Side-chain replacements in a minibinder against a fungal GP-PDE domain

Target, a GP-PDE domain-containing protein from saccharomyceta: MDTYAVELNSFVDTVLTKVYDLGTGRNMIFSSFNPDICLLLSFKQPSIPILFLSDAGTSPVGDIRASSLQEAIRFSSRWNLLGVVSAAEPLVTCPRLIRVVKESGLVCVSYGTLNNNPAMVARQAKEGIDAVIVDSVLAIRKELTAAQQKAGEQGPVIEVPQVVATANGQNGVKTNGHA

Starting minibinder, 75 residues: MSKEKLKIILEAIRKGKIRGIILDDDEDDISDEDLEEIEKEAKKYGVEIILPIDKKSKNGINIHIARPFKDDDDD

Here is the predicted structure of the unmutated complex.
């Protein structure tokens, strides 16, 4: 059995258990930079929609699904995800890309510090973007996910100073605020 | 939250002409007072606010929650 797949599956199960403990009736949305996590969430539950986070090719990544906006659209459409959360910079540079995402049947969202500027938000909104993420720490989470994917053909969990996410319940089993 | 972050959020609501804003603030809790102000402005401008749930999330799962609406829950 592939250790990466087992650990990732167990991690997703742990998160879903926590979500169920938060109770039903809340309007929840998942998002993740990790395409395998998006797939696992999609397979394991039908109720909570999933957004695929992508930097849309602004930095190199090893997973082709995360390598461009076109690949993110293809992946998200293939697996019937709710939509894509793209780095804002490509969408501000070429706002027509927002229309391309939406015409593919996907919700279009952006993240990044450009969204702290209301003019940049308005530029995206003019082209029909559905939502923006403001005051984003997602760039940090993206780096954690990418490092996990590089190491994670062997170990999907990376212990950074702040958090623990390994499914083996270990470390910092949510017992303190960092790994 | 910091006053600077609150100002940024309120300006995006007021000037962004956007349908939805997702708050993703792992570092700070949103106080009840700040959230009430954000919700008031969001309703005024027709903006849906989506909140983070778990600041300590790792391995790339983010969990967001839309604010509950009071429409037909009981009143």
């Amino acid at each position: 059995m592939d250790t990466y797949a087992v650990e990732l599956n167990s991690f997703v199960d742990t998160v879903l258990t926590k979500v169920y403990d938060l109770g039903t009736g809340r309007n929840m949305i998942f998002s993740s930079f990790n395409p395998d996590i998006c797939l696992l969430l999609s397979f394991k539950q039908p109720s909570i929609p999933i957004l695929f986070l992508s930097d849309a090719g602004t930095s190199p990544v090893g997973d082709i699904r995360a390598s461009s906006l076109q690949e993110a659209i293809r992946f998200s459409s293939r697996w019937n995800l709710l939509g894509v959360v793209s780095a804002a910079e490509p969408l501000v540079t070429c706002p027509r890309l927002i229309r391309v995402v939406k015409e593919s049947g996907l919700v279009c969202v952006s993240y990044g510090t450009l969204n702290n500027n209301p003019a940049m938000v308005a530029r995206q909104a003019k082209e029909g973007i559905d939502a923006v993420i403001v005051d984003s720490v997602l760039a940090i989470r993206k780096e954690l996910t990418a490092a996990q994917q590089k190491a994670g053909e062997q170990g999907p969990v990376i212990e950074v100073p702040q958090v623990v996410a390994t499914a083996n319940g270990q470390n910092g089993v949510k017992t303190n605020g960092h790994a | 939250m910091s006053k600077e972050k609150l100002k940024i959020i309120l300006e995006a609501i007021r000037k962004g002409k956007i349908r939805g804003i997702i708050l993703d603030d792992d570092e700070d809790d949103i106080s009840d007072e700040d959230l009430e102000e954000i919700e008031k402005e969001a309703k005024k401008y027709g903006v849906e606010i989506i909140l983070p749930i778990d600041k300590k999330s790792k391995n790339g799962i983010n969990i967001h929650i839309a604010r509950p609406f009071k429409d037909d829950d009981d009143d």

The site centered on two target strands, Met28 to Ser32 and Ala131 to Ile133, whose backbones paired with the binder's third and first strands, respectively. Nonpolar patches lay around the target's Phe11 and Val121, and charged groups included Lys102, Asp130 and Asp135. All structures and outcomes described here are model predictions, and none has been checked by experiment. Each mutant was compared with the parent sequence, meaning the best design up to that point.

1. K5D reversed the charge of Lys5, which lay in the binder's first helix, packed against the target's Asp135 and formed a salt bridge with it. The replacement was computed to be strongly unfavorable. No reliable binding pose emerged, probably because an attractive charge pair had become two acids facing each other.

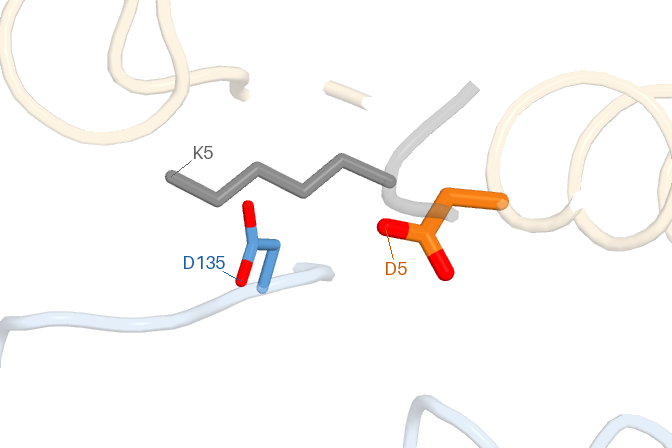
K5D beside the target's Asp135, overlaid on the parent pose, with the old side chain gray, the new one orange and target residues blue. In every panel, a dashed line is a polar contact in that particular model; the text goes by what most predictions agree on, which may be fewer bonds.

2. G16L, I18E and K56L altered three binder loop residues. Ile18 had rested on the target's Val121, Ala125, Ile129, Ala131 and Val132, whereas Gly16 only grazed the Pro118 to Ala125 stretch and Lys56 brushed Val163. The combination was computed to be unfavorable, and the mutant could not be placed with confidence. A carboxylate in that nonpolar patch was a likely liability, although it was not tested alone.

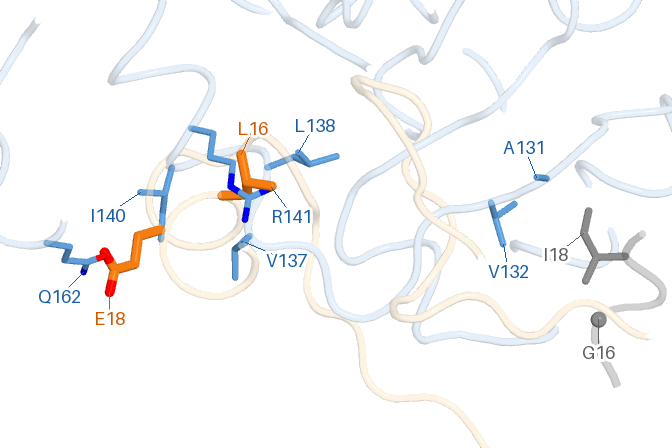
I18E and G16L overlaid on the parent pose, with target residues including Ala131, Val132 and Val137.

3. K5D was next combined with K15A and I21L. The binder's Lys5 had paired with the target's Asp135, helical Lys15 had leaned on Pro118, and Ile21, in the first strand, had packed on Val134. This mutant was computed to be unfavorable and lacked a dependable pose. K5D alone had been enough for that, so little could be learned about its companions.

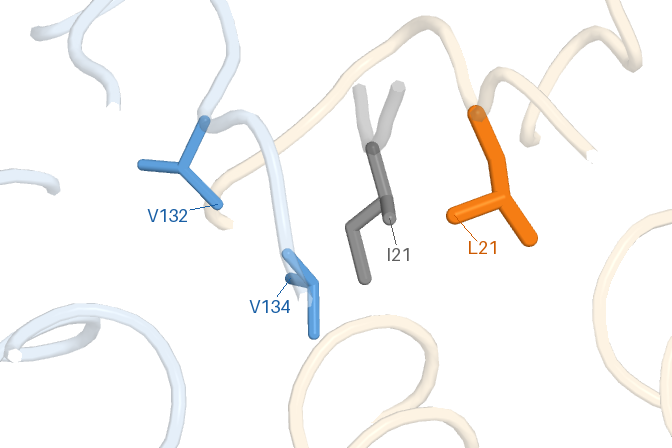
I21L overlaid on the parent pose, near the target's Val132 and Val134.

4. E11Y, I18R and D26T replaced binder Glu11, a helix residue that skimmed the target's Pro118; Ile18, in the Val121 patch; and Asp26, a loop residue that touched Val137 and formed a salt bridge with Arg141. Together they were computed to be unfavorable, with no well-defined complex. Charge of either sign may have suited the surroundings of position 18 poorly, but the loss of the Asp26 ion pair could also have contributed.

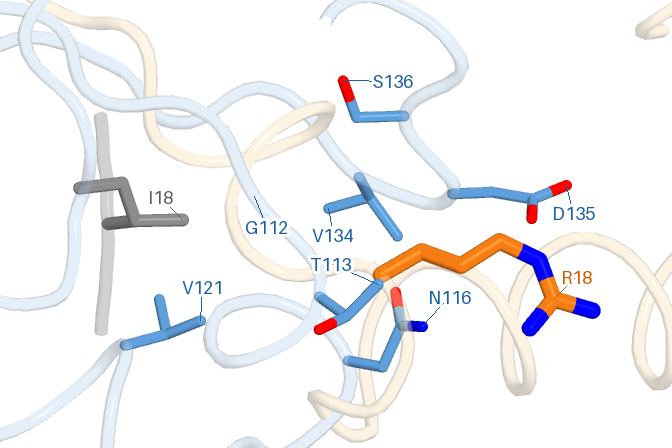
I18R overlaid on the parent pose, with target residues including Asn116, Val121 and Val134.

5. A12I, G16A and G20A enlarged three small binder residues. Helical Ala12 had scarcely reached the target's Pro118 and Val134, Gly16 had hovered near Val121 and Ala122, and Gly20, in the first strand, had made backbone hydrogen bonds to Asp130 and Val132. The set was computed to be strongly favorable and became the parent sequence. In a shifted pose, Ile12 packed on the target's Pro118, Val121 and Val134, Ala16 on Val121 and Ala122, and Ala20 on Ala131, with its backbone bonds intact. Modest additions of hydrocarbon apparently filled gaps, though their individual shares were unknown.

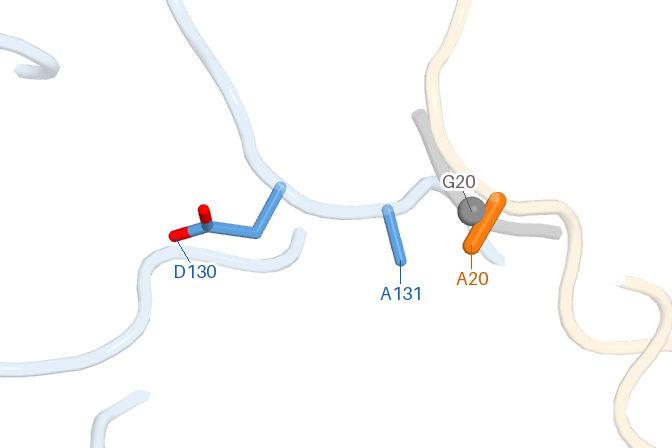
G20A beside the target's Asp130 and Ala131.

6. D24W, D32I and I61F came next. In the binder's loops, Asp24 had touched the target's Ile133, Leu138 and like-charged Asp135, and Ile61 had nestled among Phe11, Val15, Phe30, Ile37 and Leu41; Asp32, in the second helix, had no regular partner. The result was computed to be unfavorable. Trp24 gained a backbone bond to the target's Val134 and packed on Asp135 and Gln162, Phe61 kept its neighbors and added Ser32, and Ile32 made no lasting contact. The pose shifted, however, parting binder Asp26 from Val137 and costing binder Asn62 its packing on Ser31 and hydrogen bond to Arg141. The larger rings may have displaced the binder.

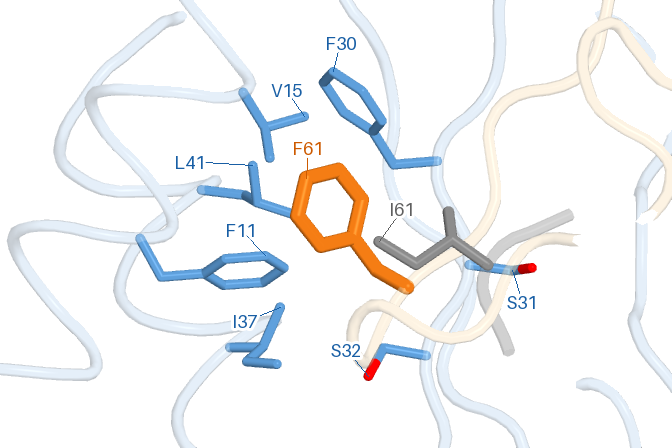
I61F among target residues including Phe11, Val15, Phe30, Ile37 and Leu41.

7. N59L removed the amide of Asn59, a binder loop residue that packed on the target's Phe11 and Ile158 and hydrogen-bonded to the backbone of Glu159. It was computed to be highly unfavorable, leaving no convincing pose. Leucine is similar in size but cannot make that side-chain bond, and it may also have suited the loop's shape less well.

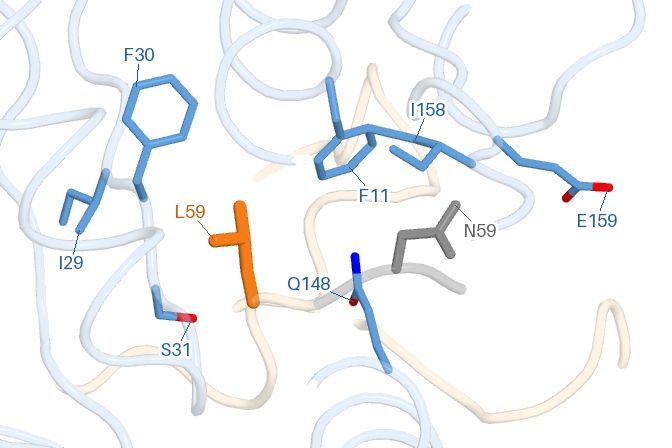
N59L overlaid on the parent pose, with target residues including Phe11, Ile158 and Glu159.

8. H64Y changed a residue in the binder's third strand that had paired through its backbone with the target's Ile29, packed on that residue and hydrogen-bonded to Ser31. The replacement was computed to be favorable and was carried forward. The pose shifted, Tyr64 retained only the backbone pairing, and binder Ile22, Asp24 and Asn62 each lost some packing. These contacts did not explain the gain.

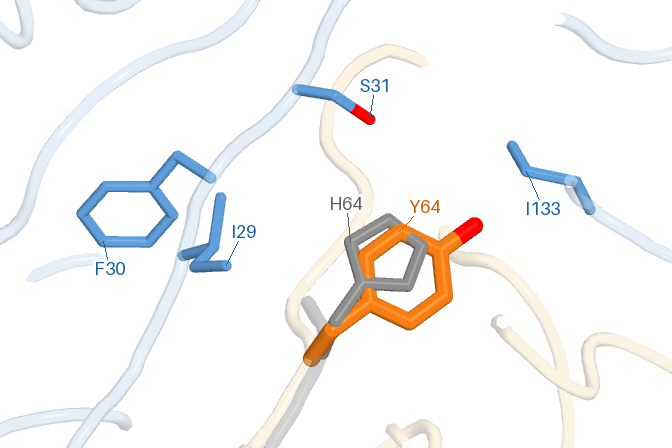
H64Y with the target's Ile29, Phe30, Ser31 and Ile133.

9. A16Q, A20Y and Y64F were made together. Binder Ala16 had packed on the target's Val121 and Ala122, Ala20 had touched Ala131 while its backbone bonded to Asp130 and Val132, and Tyr64 had paired with Ile29. The mutant was computed to be markedly unfavorable. Gln16 and Phe64 preserved the earlier contacts, but Tyr20, though still touching Ala131, lost its backbone bonds, and binder Ile21 left the target's Val134. A ring at position 20 may have pried apart strands that glycine and alanine allowed to pair.

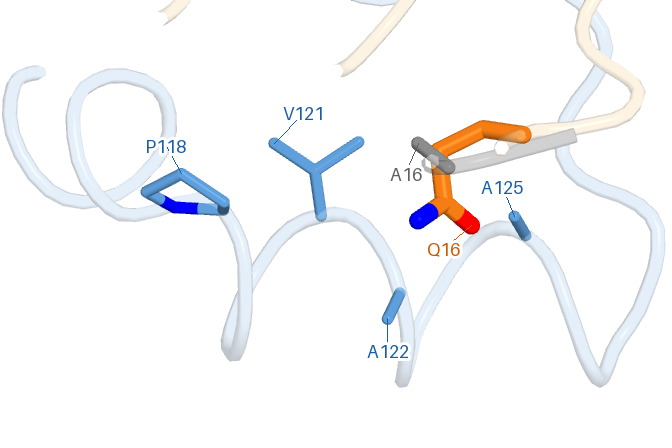
A16Q near the target's Pro118, Val121, Ala122 and Ala125.

10. R19K, E48H and A66I affected binder Arg19, a loop residue by then only just touching the target's Asp130; Glu48, in the second strand, with no steady partner; and Ala66, in the third strand, paired with the backbone of Asn27. Computed to be favorable, this mutant became the parent sequence. Lys19 packed on Asp130 and formed a salt bridge with it, despite the target's Lys102 nearby. Ile66 kept the pairing and added packing on Asn27 and Ile29, while His48 made no consistent contact. The ion pair and the strand-friendly branched side chain were both plausible contributors.

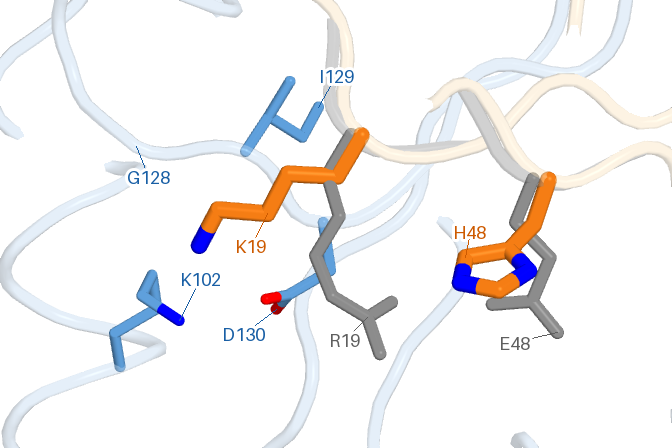
R19K and E48H, shown with the target's Lys102, Gly128, Ile129 and Asp130.

11. K19M, K58F and I65V replaced binder Lys19, the partner of the target's Asp130; Lys58, a loop residue without a stable contact; and Ile65, which packed on Arg26 from the third strand. They were computed to be very unfavorable. The binder adopted a different pose, with Met19 disengaged, Phe58 against the target's Ile29, Val107, Val109, Asp130 and Ala131, and Val65 against Ser31 and Leu53. Losing the salt bridge while gaining an exposed aromatic ring may have promoted this rearrangement.

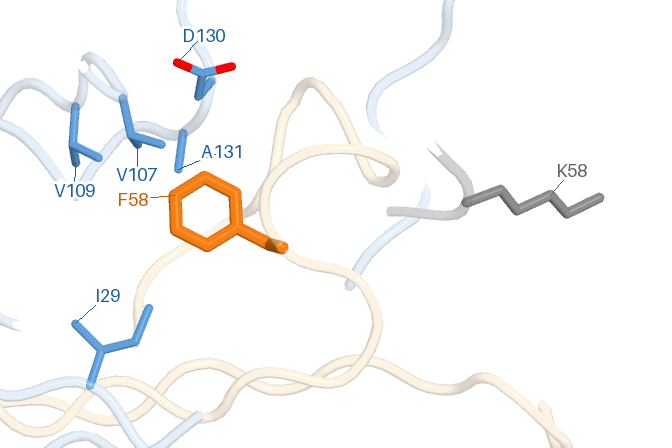
K58F with the target's Ile29, Val107, Val109, Asp130 and Ala131, the old binder overlaid on the new pose.

12. K5D was tried on the current parent sequence, whose Lys5 still formed a salt bridge with the target's Asp135. It was computed to be strongly unfavorable here too. Asp5 found no partner, the pose shifted, and binder Glu11, Ile18 and Ile53 lost packing on the target's Pro118, Val132 and Leu22, respectively. The charge pair thus seemed to help position the whole binder.

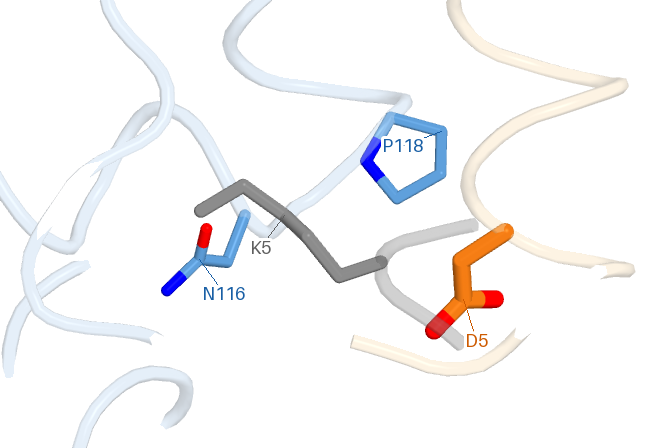
K5D with the target's Asn116 and Pro118, the old binder overlaid on the new pose.

13. L23I exchanged isomers at a position in the binder's first strand that had no persistent target contact. It was computed to be essentially neutral and was not retained. Ile23 likewise made no such contact, as might be expected of a conservative replacement outside the contact surface.

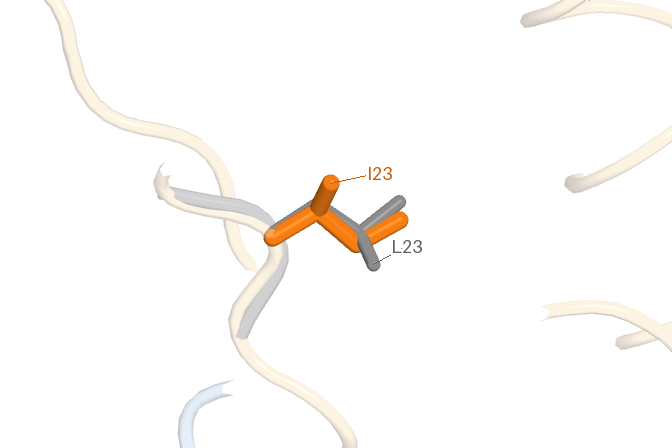
L23I, with no target residue near enough to be drawn.

14. D24H, K58I and I65M changed binder Asp24, which lightly touched the target's Ile133 to Ser136; Lys58, which had no steady partner; and Ile65, which lay on Arg26. The trio was computed to be highly unfavorable, and no trustworthy pose was found. As in mutant 11, position 58 had become nonpolar and Ile65 had been lost, but neither effect could be isolated.

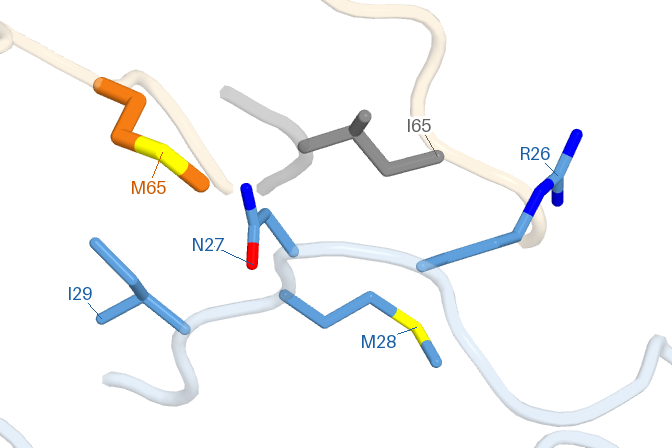
I65M overlaid on the parent pose, beside the target's Arg26, Asn27, Met28 and Ile29.

15. S57G removed the side chain of a binder loop residue that made no regular target contact. The effect was computed to be about neutral, so the parent sequence stood. Gly57 just reached the target's Arg141, while binder Ile53 and Asn62 lost packing on Leu22 and Ser31. The serine side chain evidently contributed little.

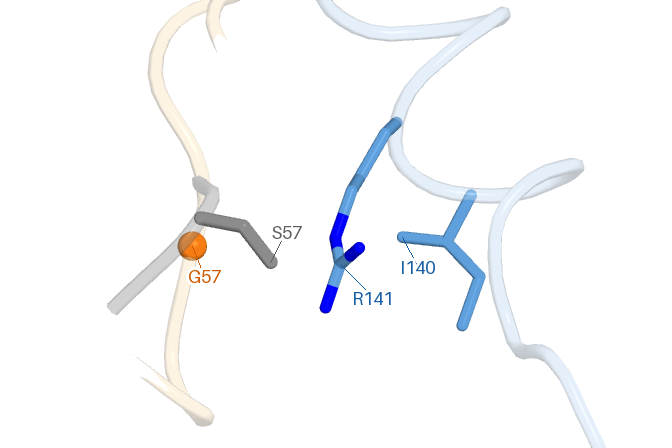
S57G near the target's Ile140 and Arg141.

16. A16P, K19E and Y64N replaced binder Ala16, on the target's Val121 and Ala122; Lys19, bridged to Asp130; and Tyr64, paired with Ile29. This combination was computed to be strongly unfavorable and yielded no credible pose. Glu19 could have repelled Asp130, proline could have strained the loop, and asparagine generally suits strands poorly; any of these might have been responsible.

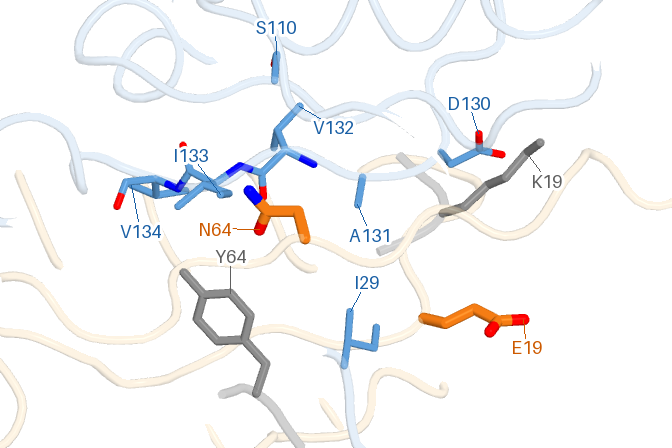
K19E and Y64N overlaid on the parent pose, with target residues including Ile29, Asp130 and Ala131.

The best design overall was mutant 10, which carried A12I, G16A, R19K, G20A, E48H, H64Y and A66I. It was computed to be much more favorable than the starting design, and its interface was predicted with confidence.

Final sequence: MSKEKLKIILEIIRKAKIKAIILDDDEDDISDEDLEEIEKEAKKYGVHIILPIDKKSKNGINIYIIRPFKDDDDD

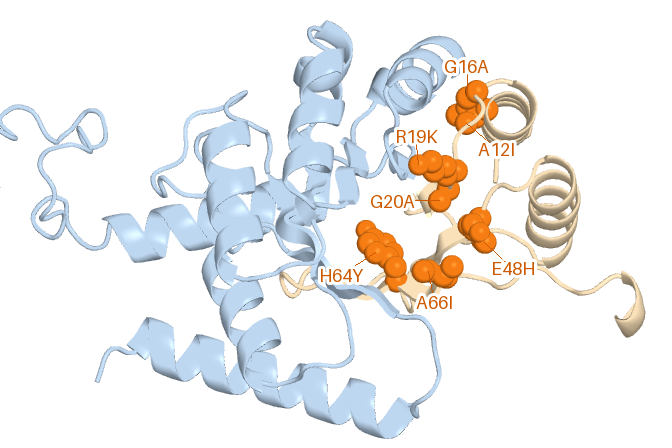
The final complex, with the target pale blue, the binder pale orange and side chains that differ from the start shown as orange spheres.

For this target, the predictions favored a binder that paired along both strands: binder residues 20 and 22 with the target's Val132 and Val134, and residues 62, 64 and 66 with Ser31, Ile29 and Asn27. Around that framework they favored compact nonpolar side chains, with binder Ile12, Ala16 and Ile18 covering the target's Val121 patch, a small Ala20 over Ala131, Ile61 in the Phe11 and Phe30 cluster, and Ile66 on Ile29. The preferred polar residues were lysines at binder positions 5 and 19, opposite the target's Asp135 and Asp130, and asparagine at 59, while tyrosine was preferred to histidine at 64. The clearest things to avoid were aspartate at position 5 and leucine at 59. Evidence from combined replacements only also argued against charge at 18, loss of the positive charge at 19, bulky rings at 20, 24 or 61, nonpolar residues at 58 and replacement of Ile65.